# Shaping a nanobody against a stress-response A/B barrel protein

An isoleucine on a strand, just past a short proline-glycine-asparagine loop, marked this site on a bacterial stress-response A/B barrel domain-containing protein. The starting nanobody met it with all three CDRs. Every structure and binding effect here was predicted by computation, and none was measured in a lab.

Target sequence: MIIAITGFKPKNLLKKFRFLSHAVPLFQLAQKSPGNIHTERFTHQGYYHTLTAWVSRDAMMGYVYSPAHQKAIDLYDILGEGLTCHYESEEIPSSKNALDYWKANGQ

Starting nanobody: EVQLVESGGGLVQAGGSLRLFCAASGFTLSSYHVAWLRQAPGKRREWVALIKTSGSTTYADSVKDRFTISRDNAKNTVSLQMNSLKPEDTAIYFCARFGPGEPTLWGQGTQVTVSS

The two are predicted to dock like this:
């Protein structure tokens, strides 16, 4: 399976609300996306994280290239700082292990 | 021990139907998300269908509206009903289960051959 981990820190409170207005629908879209196994979110030190698991790379890319996701990417450079990573795994990590991996590998 | 065993594979003519079964032993399958994947000769393994513990289902575009994944908790099985079969559906079909904090468990596969 493919594990994807994102983290985003909004610049200020107004930009936080703009970020969440897109992020909440995107989280719900991921849950319903073809080949999504798991969708989880957590926060740490001002970062909003998403952990997703996908049956295949093609399934993950179908979500990444969706119009809604692409629209959100265009906004996020203005709203704050975001880092992502993904890797192949036989397990869905705990949120703690996902956070540790993202801190080490986020780009 | 814990295992998944696929069954129901065989030879069928194009346009025909076949039903695959994924049976779990040593654990309760209803506690896991379950997927069907397939691998044709000389190709990479591809995802076919997924059923979540919630009962929610999703499908690869190539099989959508022809294949149906379903769960039978009383029999501890997941099945794949395959209708309107095409020669390109010829593959070894695998079931897999996924759960948080546990490694993916795969079956050994069942051969499906669709003749033209």
């Amino acid at each position: 399976m493919i594990i994807a981990i994102t983290g985003f820190k909004p610049k200020n409170l107004l930009k936080k609300f703009r970020f969440l207005s897109h992020a909440v629908p995107l989280f719900q879209l991921a849950q319903k996306s073809p080949g999504n196994i798991h969708t989880e979110r957590f926060t740490h030190q001002g970062y909003y994280h998403t952990l997703t698991a996908w049956v295949s790379r093609d399934a993950m890319m179908g979500y990444v290239y969706s119009p809604a996701h692409q629209k959100a990417i265009d906004l996020y450079d203005i709203l704050g700082e975001g880092l992502t990573c993904h890797y192949e795994s036989e397990e869905i990590p705990s949120s703690k292990n996902a956070l540790d991996y993202w801190k080490a590998n986020g780009q | 021990e814990v295992q998944l065993v696929e069954s129901g594979g065989g030879l069928v003519q194009a346009g025909g139907s076949l039903r695959l079964f994924c049976a779990a032993s040593g654990f309760t399958l209803s506690s896991y998300h379950v997927a069907w994947l397939r691998q044709a000769p000389g190709k990479r393994r591809e995802w076919v269908a997924l059923i979540k513990t919630s009962g929610s289902t999703t499908y690869a575009d190539s099989v959508k509206d022809r294949f149906t994944i379903s769960r039978d908790n009383a029999k501890n099985t997941v099945s794949l009903q395959m209708n309107s079969l095409k020669p390109e559906d010829t593959a070894i079909y695998f079931c897999a289960r996924f759960g948080p904090g546990e490694p993916t468990l795969w079956g050994q596969g069942t051969q499906v051959t669709v003749s033209s």

Numbering runs sequentially along each chain and follows no antibody scheme. All substitutions were in the binder, and each variant was compared with the parent, the best design up to that point.

## Around the target's I37 and E40

The first variant combined A35->Y and K52->Y. A35 in CDR1 grazed target V55, while K52 in CDR2 packed against target I37 and hydrogen-bonded to the target's Q31 backbone and N36 backbone and side chain. Predicted affinity was far lower, with no reliable binding pose. Crowding or the loss of lysine's bonds could have been responsible.

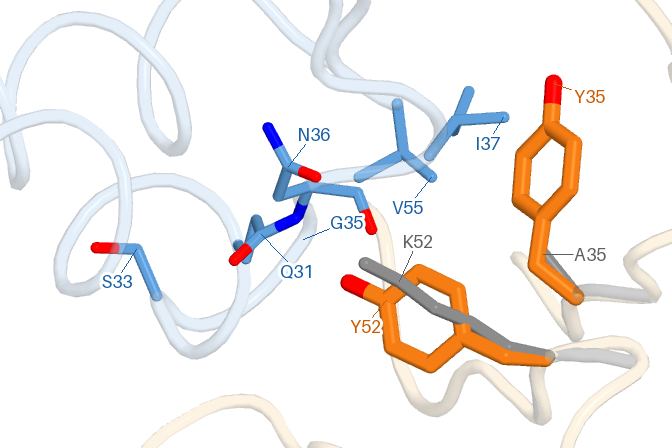
A35->Y and K52->Y overlaid on the parent's pose near target Q31, N36, I37 and V55, with old side chains gray, new ones orange and target residues blue. The close-ups each come from a single predicted structure, whose polar contacts are dashed; the text follows the consensus of the predictions, so the two can differ.

F98->Y and P100->K came next, both in CDR3. F98 rested on target M1, I37 and V55, and P100 brushed target I92. The pair was predicted to strengthen binding and became the parent. Y98 kept the same partners, and K100 packed on I92 and formed a salt bridge with target E40, although binder P103 lost contact with target E91. The new charge pair plausibly helped, but neither substitution was tested alone.

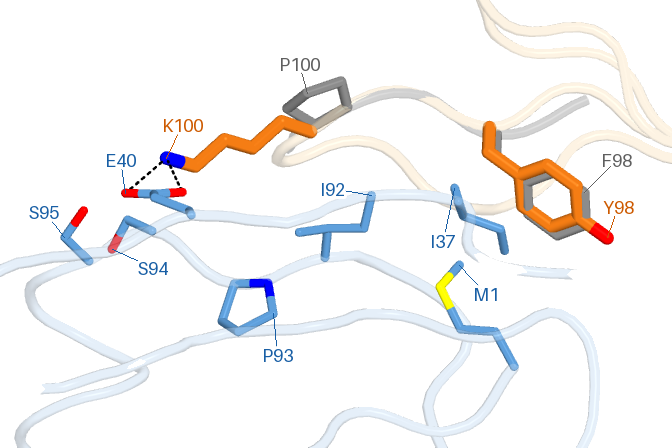
F98->Y and P100->K with target M1, I37, E40 and I92.

H33->P replaced a CDR1 histidine that packed on target I37 and hydrogen-bonded to its backbone. This was computed to be favorable and was carried forward. Proline gave up the bond but kept the packing. Elsewhere, binder K52 gained packing on target N36, K100 reached target P93, and G99 made a backbone hydrogen bond with target I92. The compact ring may have let the neighboring loops settle closer.

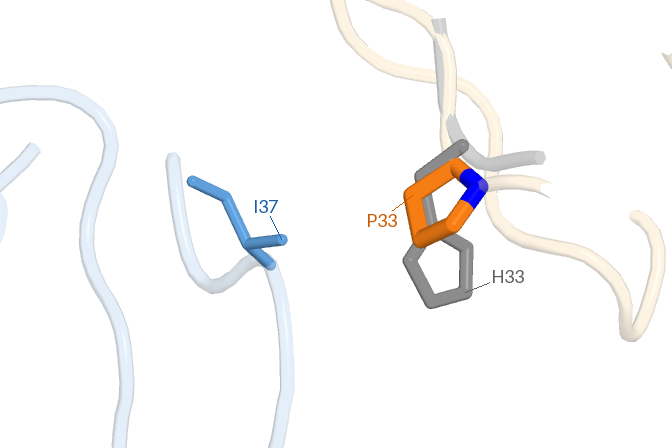
H33->P beside target I37.

## CDR1 and CDR2 along the target's P34 to I37

L50->F and T58->V altered two CDR2 residues. L50 lay against target G35, N36 and I37, while T58 packed on target P34 and hydrogen-bonded to the G35 backbone. The variant was much less likely to bind, by the model, and had no dependable pose. It added bulk and removed a hydroxyl, either of which might have mattered.

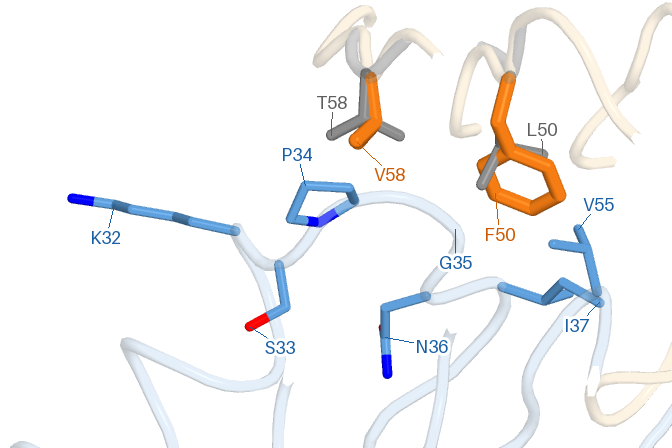
L50->F and T58->V overlaid on the parent's pose, facing target P34 through I37.

P33->V was paired with K52->W. Both original residues touched target I37, and the lysine also bonded to target Q31 and N36. The pair was expected to reduce affinity sharply, and no convincing complex emerged. Tryptophan's single ring NH probably could not replace an amino group able to donate several hydrogen bonds.

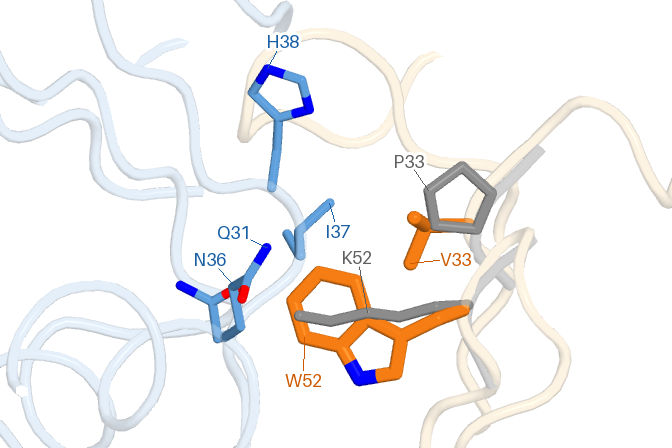
P33->V and K52->W overlaid on the parent's pose near target Q31, N36 and I37.

P33->F and K52->E changed the same two contacts with target I37 and its neighbors. This was computed to be highly unfavorable, leaving the pose uncertain. Glutamate cannot normally donate hydrogen bonds to backbone carbonyls, though the phenylalanine may also have contributed.

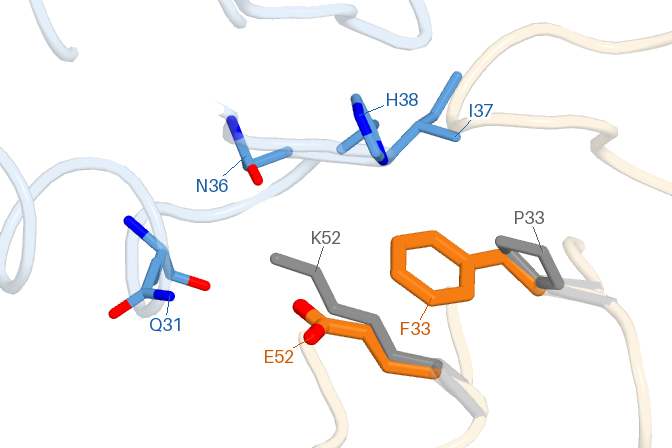
P33->F and K52->E overlaid on the parent's pose near target Q31, N36 and I37.

T58->I changed only the threonine that contacted target P34 and G35. Predicted affinity fell steeply, and the model found no reliable pose. Like valine earlier, isoleucine kept the branched shape without the hydroxyl, suggesting that the bond to G35 mattered.

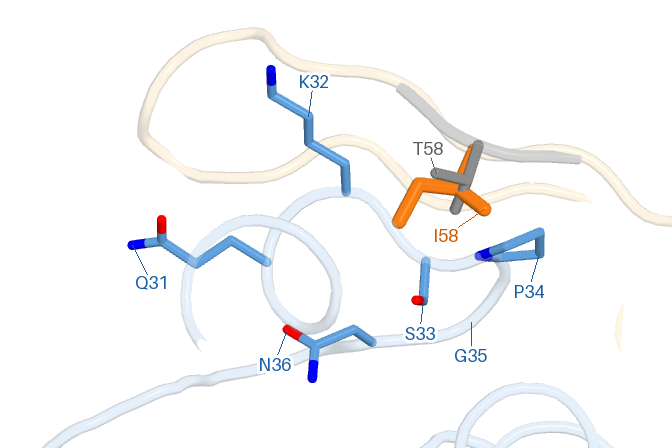
T58->I overlaid on the parent's pose beside target P34 and G35.

## CDR3 at the target's E90 to S94, and the adjoining CDR2 face

Y98->D and G99->P replaced a ring packed on target M1 and I37 and a glycine bonded to the target's I92 backbone. Together they were predicted to weaken binding greatly, with no trustworthy pose. Aspartate suits a nonpolar patch poorly, and proline restricts the backbone and lacks its NH, so either could have hurt.

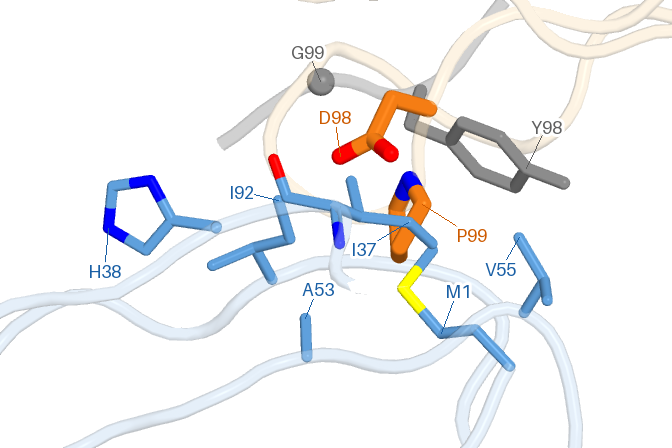
Y98->D and G99->P overlaid on the parent's pose near target M1, I37 and I92.

L50->F was then tested alone, at the leucine covering target G35 to I37. Predicted affinity was far lower, and the pose was unresolved. This substitution was therefore sufficient for a large loss, perhaps because a rigid ring fitted badly so close to the target backbone.

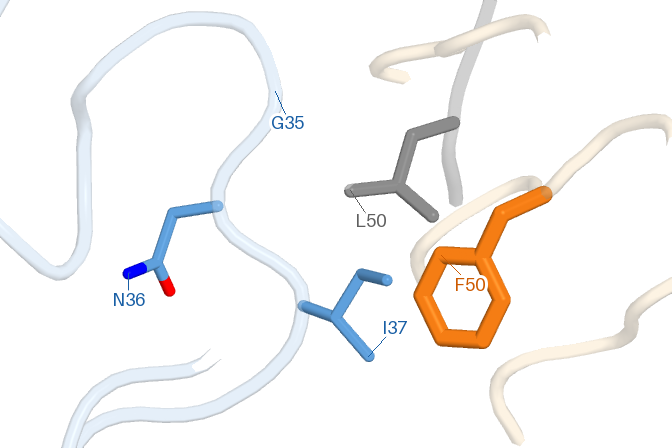
L50->F with target G35, N36 and I37.

G99->F came with E102->N. G99 paired with the target's I92 backbone, whereas E102 only skimmed target E90 and E91. The variant was much less likely to bind, by the model, which could not place it reliably. Glycine's closer involvement made position 99 the likelier cause, though this was not isolated.

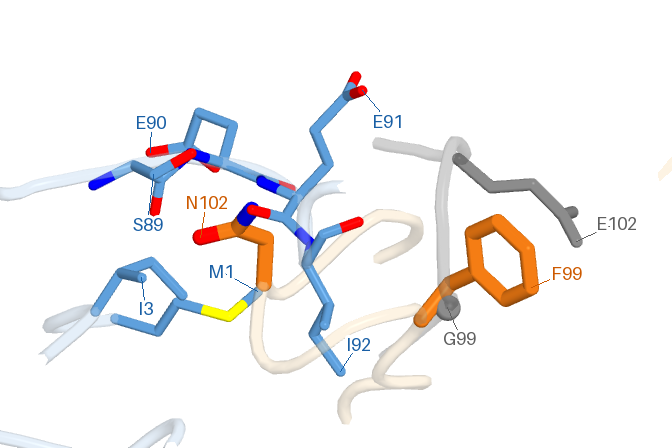
G99->F and E102->N overlaid on the parent's pose near target E90, E91 and I92.

G99->L and G101->L replaced two glycines that each made a backbone hydrogen bond with target I92. This was expected to reduce affinity. L101 kept its bond and packed on target P93 and S94, but L99 had no stable contact and binder K100 lost P93. Position 99 may have needed glycine's small size or flexibility.

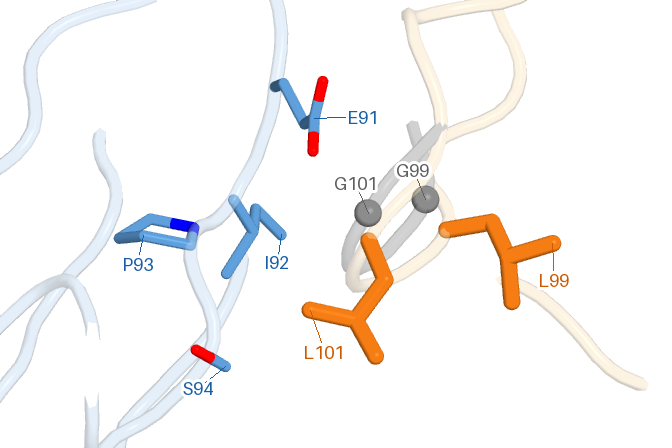
G99->L and G101->L with target E91 through S94.

L50->I and Y59->D changed the leucine on target G35 to I37 and a CDR2 tyrosine at the edge of target P34. The combination was computed to be strongly unfavorable and gave no dependable pose. Isoleucine's different branching may have spoiled the fit, but the new charge could also have been responsible.

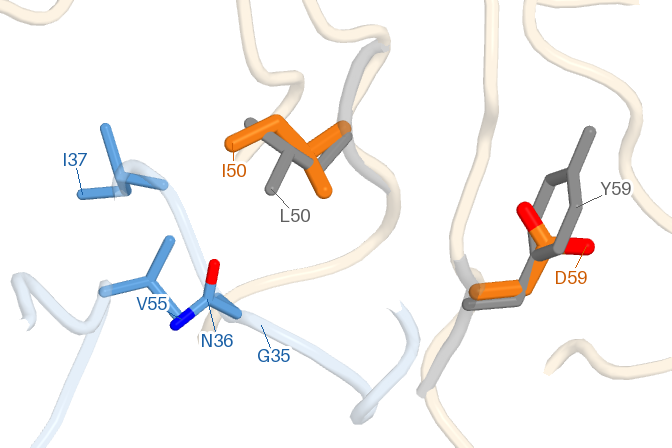
L50->I and Y59->D overlaid on the parent's pose near target G35, N36 and I37.

## The polar contacts of CDR2 and their neighbors

T58->S was combined with E102->K. T58 contacted target P34 and G35, and E102 lay loosely by target E90 and E91. Predicted affinity was about the same, so the parent stayed. Serine preserved both contacts, consistent with a need for the hydroxyl, and K102 remained peripheral. Binder W106 gained a hydrogen bond to target E90, while K52 lost its packing and G99 its backbone bond.

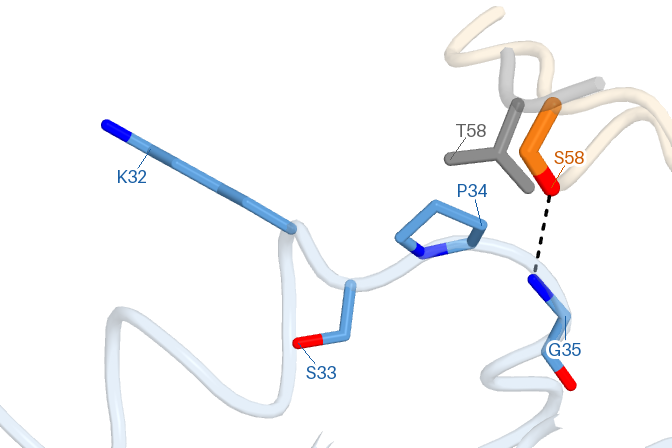
T58->S beside target P34 and G35.

K52->R and G101->S altered the lysine bonded to target Q31 and N36 and a glycine bonded to target I92. The pair was predicted to weaken binding severely, with no reliable pose. Since position 101 had kept its bond as leucine, arginine was the likelier cause, hinting that positive charge alone was insufficient.

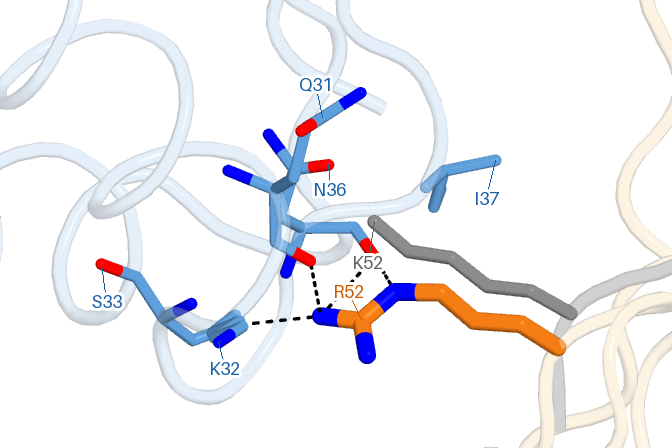
K52->R with target Q31, N36 and I37.

K52->L changed only the lysine contacting target Q31, N36 and I37. It was expected to reduce affinity greatly, and no convincing pose remained. Leucine offered nonpolar surface but no side-chain donor, which pointed to the amino group's importance.

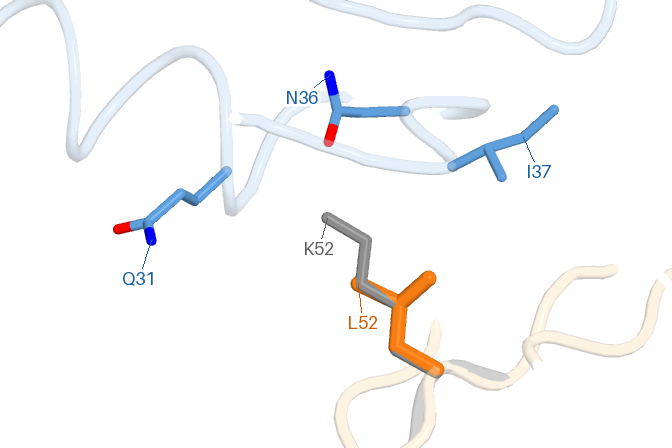
K52->L overlaid on the parent's pose near target Q31, N36 and I37.

P33->S and K52->A altered two residues resting on target I37, one of them also bonded to target Q31 and N36. Predicted affinity was far lower, and the placement was uncertain. Alanine's failure to help suggested that bulk alone did not explain the losses at 52, although serine's share was unknown.

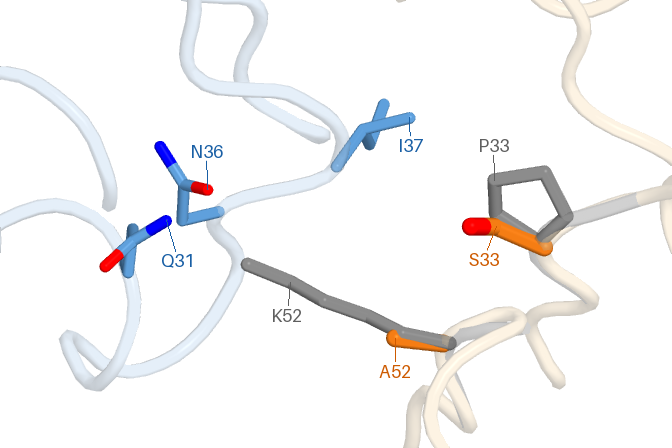
P33->S and K52->A overlaid on the parent's pose near target Q31, N36 and I37.

T58->S was also paired with G101->K, at residues touching target P34 and G35 and the target's I92 backbone, respectively. The result was computed to be roughly neutral, and the parent was retained. S58 kept its contacts, and K101 kept the backbone bond and reached target S94, while binder K52 lost packing on target I37. Position 101 apparently had room for a side chain.

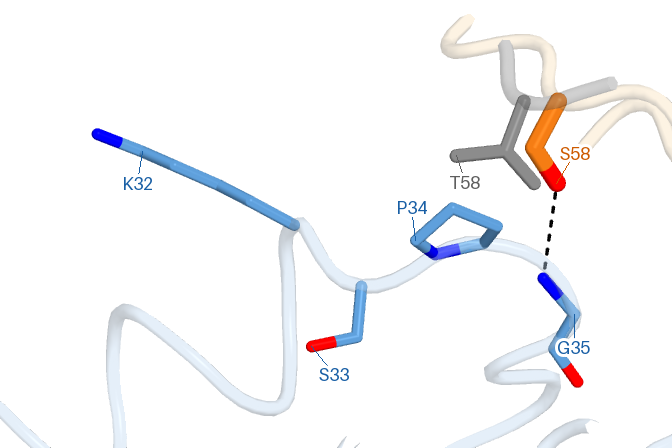
T58->S with target P34 and G35.

## The whole interface

The best design carried H33->P, F98->Y and P100->K. Its predicted affinity was much higher than that of the starting nanobody, and its interface was confidently modelled.

Final nanobody: EVQLVESGGGLVQAGGSLRLFCAASGFTLSSYPVAWLRQAPGKRREWVALIKTSGSTTYADSVKDRFTISRDNAKNTVSLQMNSLKPEDTAIYFCARYGKGEPTLWGQGTQVTVSS

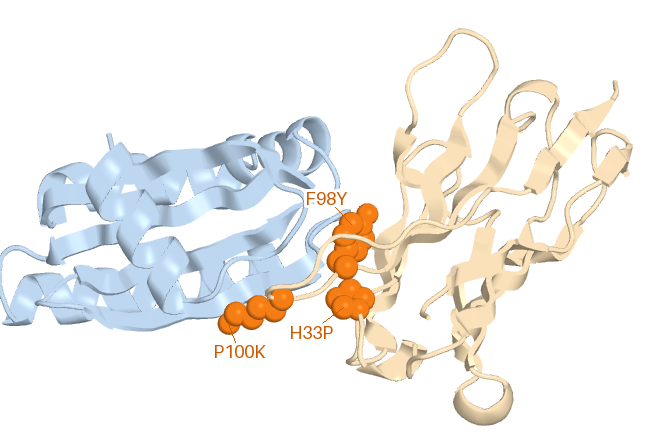
The final complex, with the target pale blue, the binder pale orange and side chains that differ from the start as orange spheres.

Along the target's Q31 to I37, the predictions favored lysine at binder position 52 for hydrogen bonding, leucine at 50 for close packing, and threonine or serine at 58 to supply a hydroxyl. Proline at 33 and an aromatic ring at 98 covered target I37. Framework W47 packed on target P34, G35 and V55, but was never varied.

In CDR3, the predictions favored glycine at 99 and lysine at 100, within reach of target E40. Binder G99, G101 and T104 made backbone bonds with target I92 and E90, and positions 101 and 102 each tolerated lysine alongside S58. The changes to avoid were replacing K52, putting a ring at 50, removing the hydroxyl at 58 and, on evidence from paired substitutions only, giving position 99 a side chain.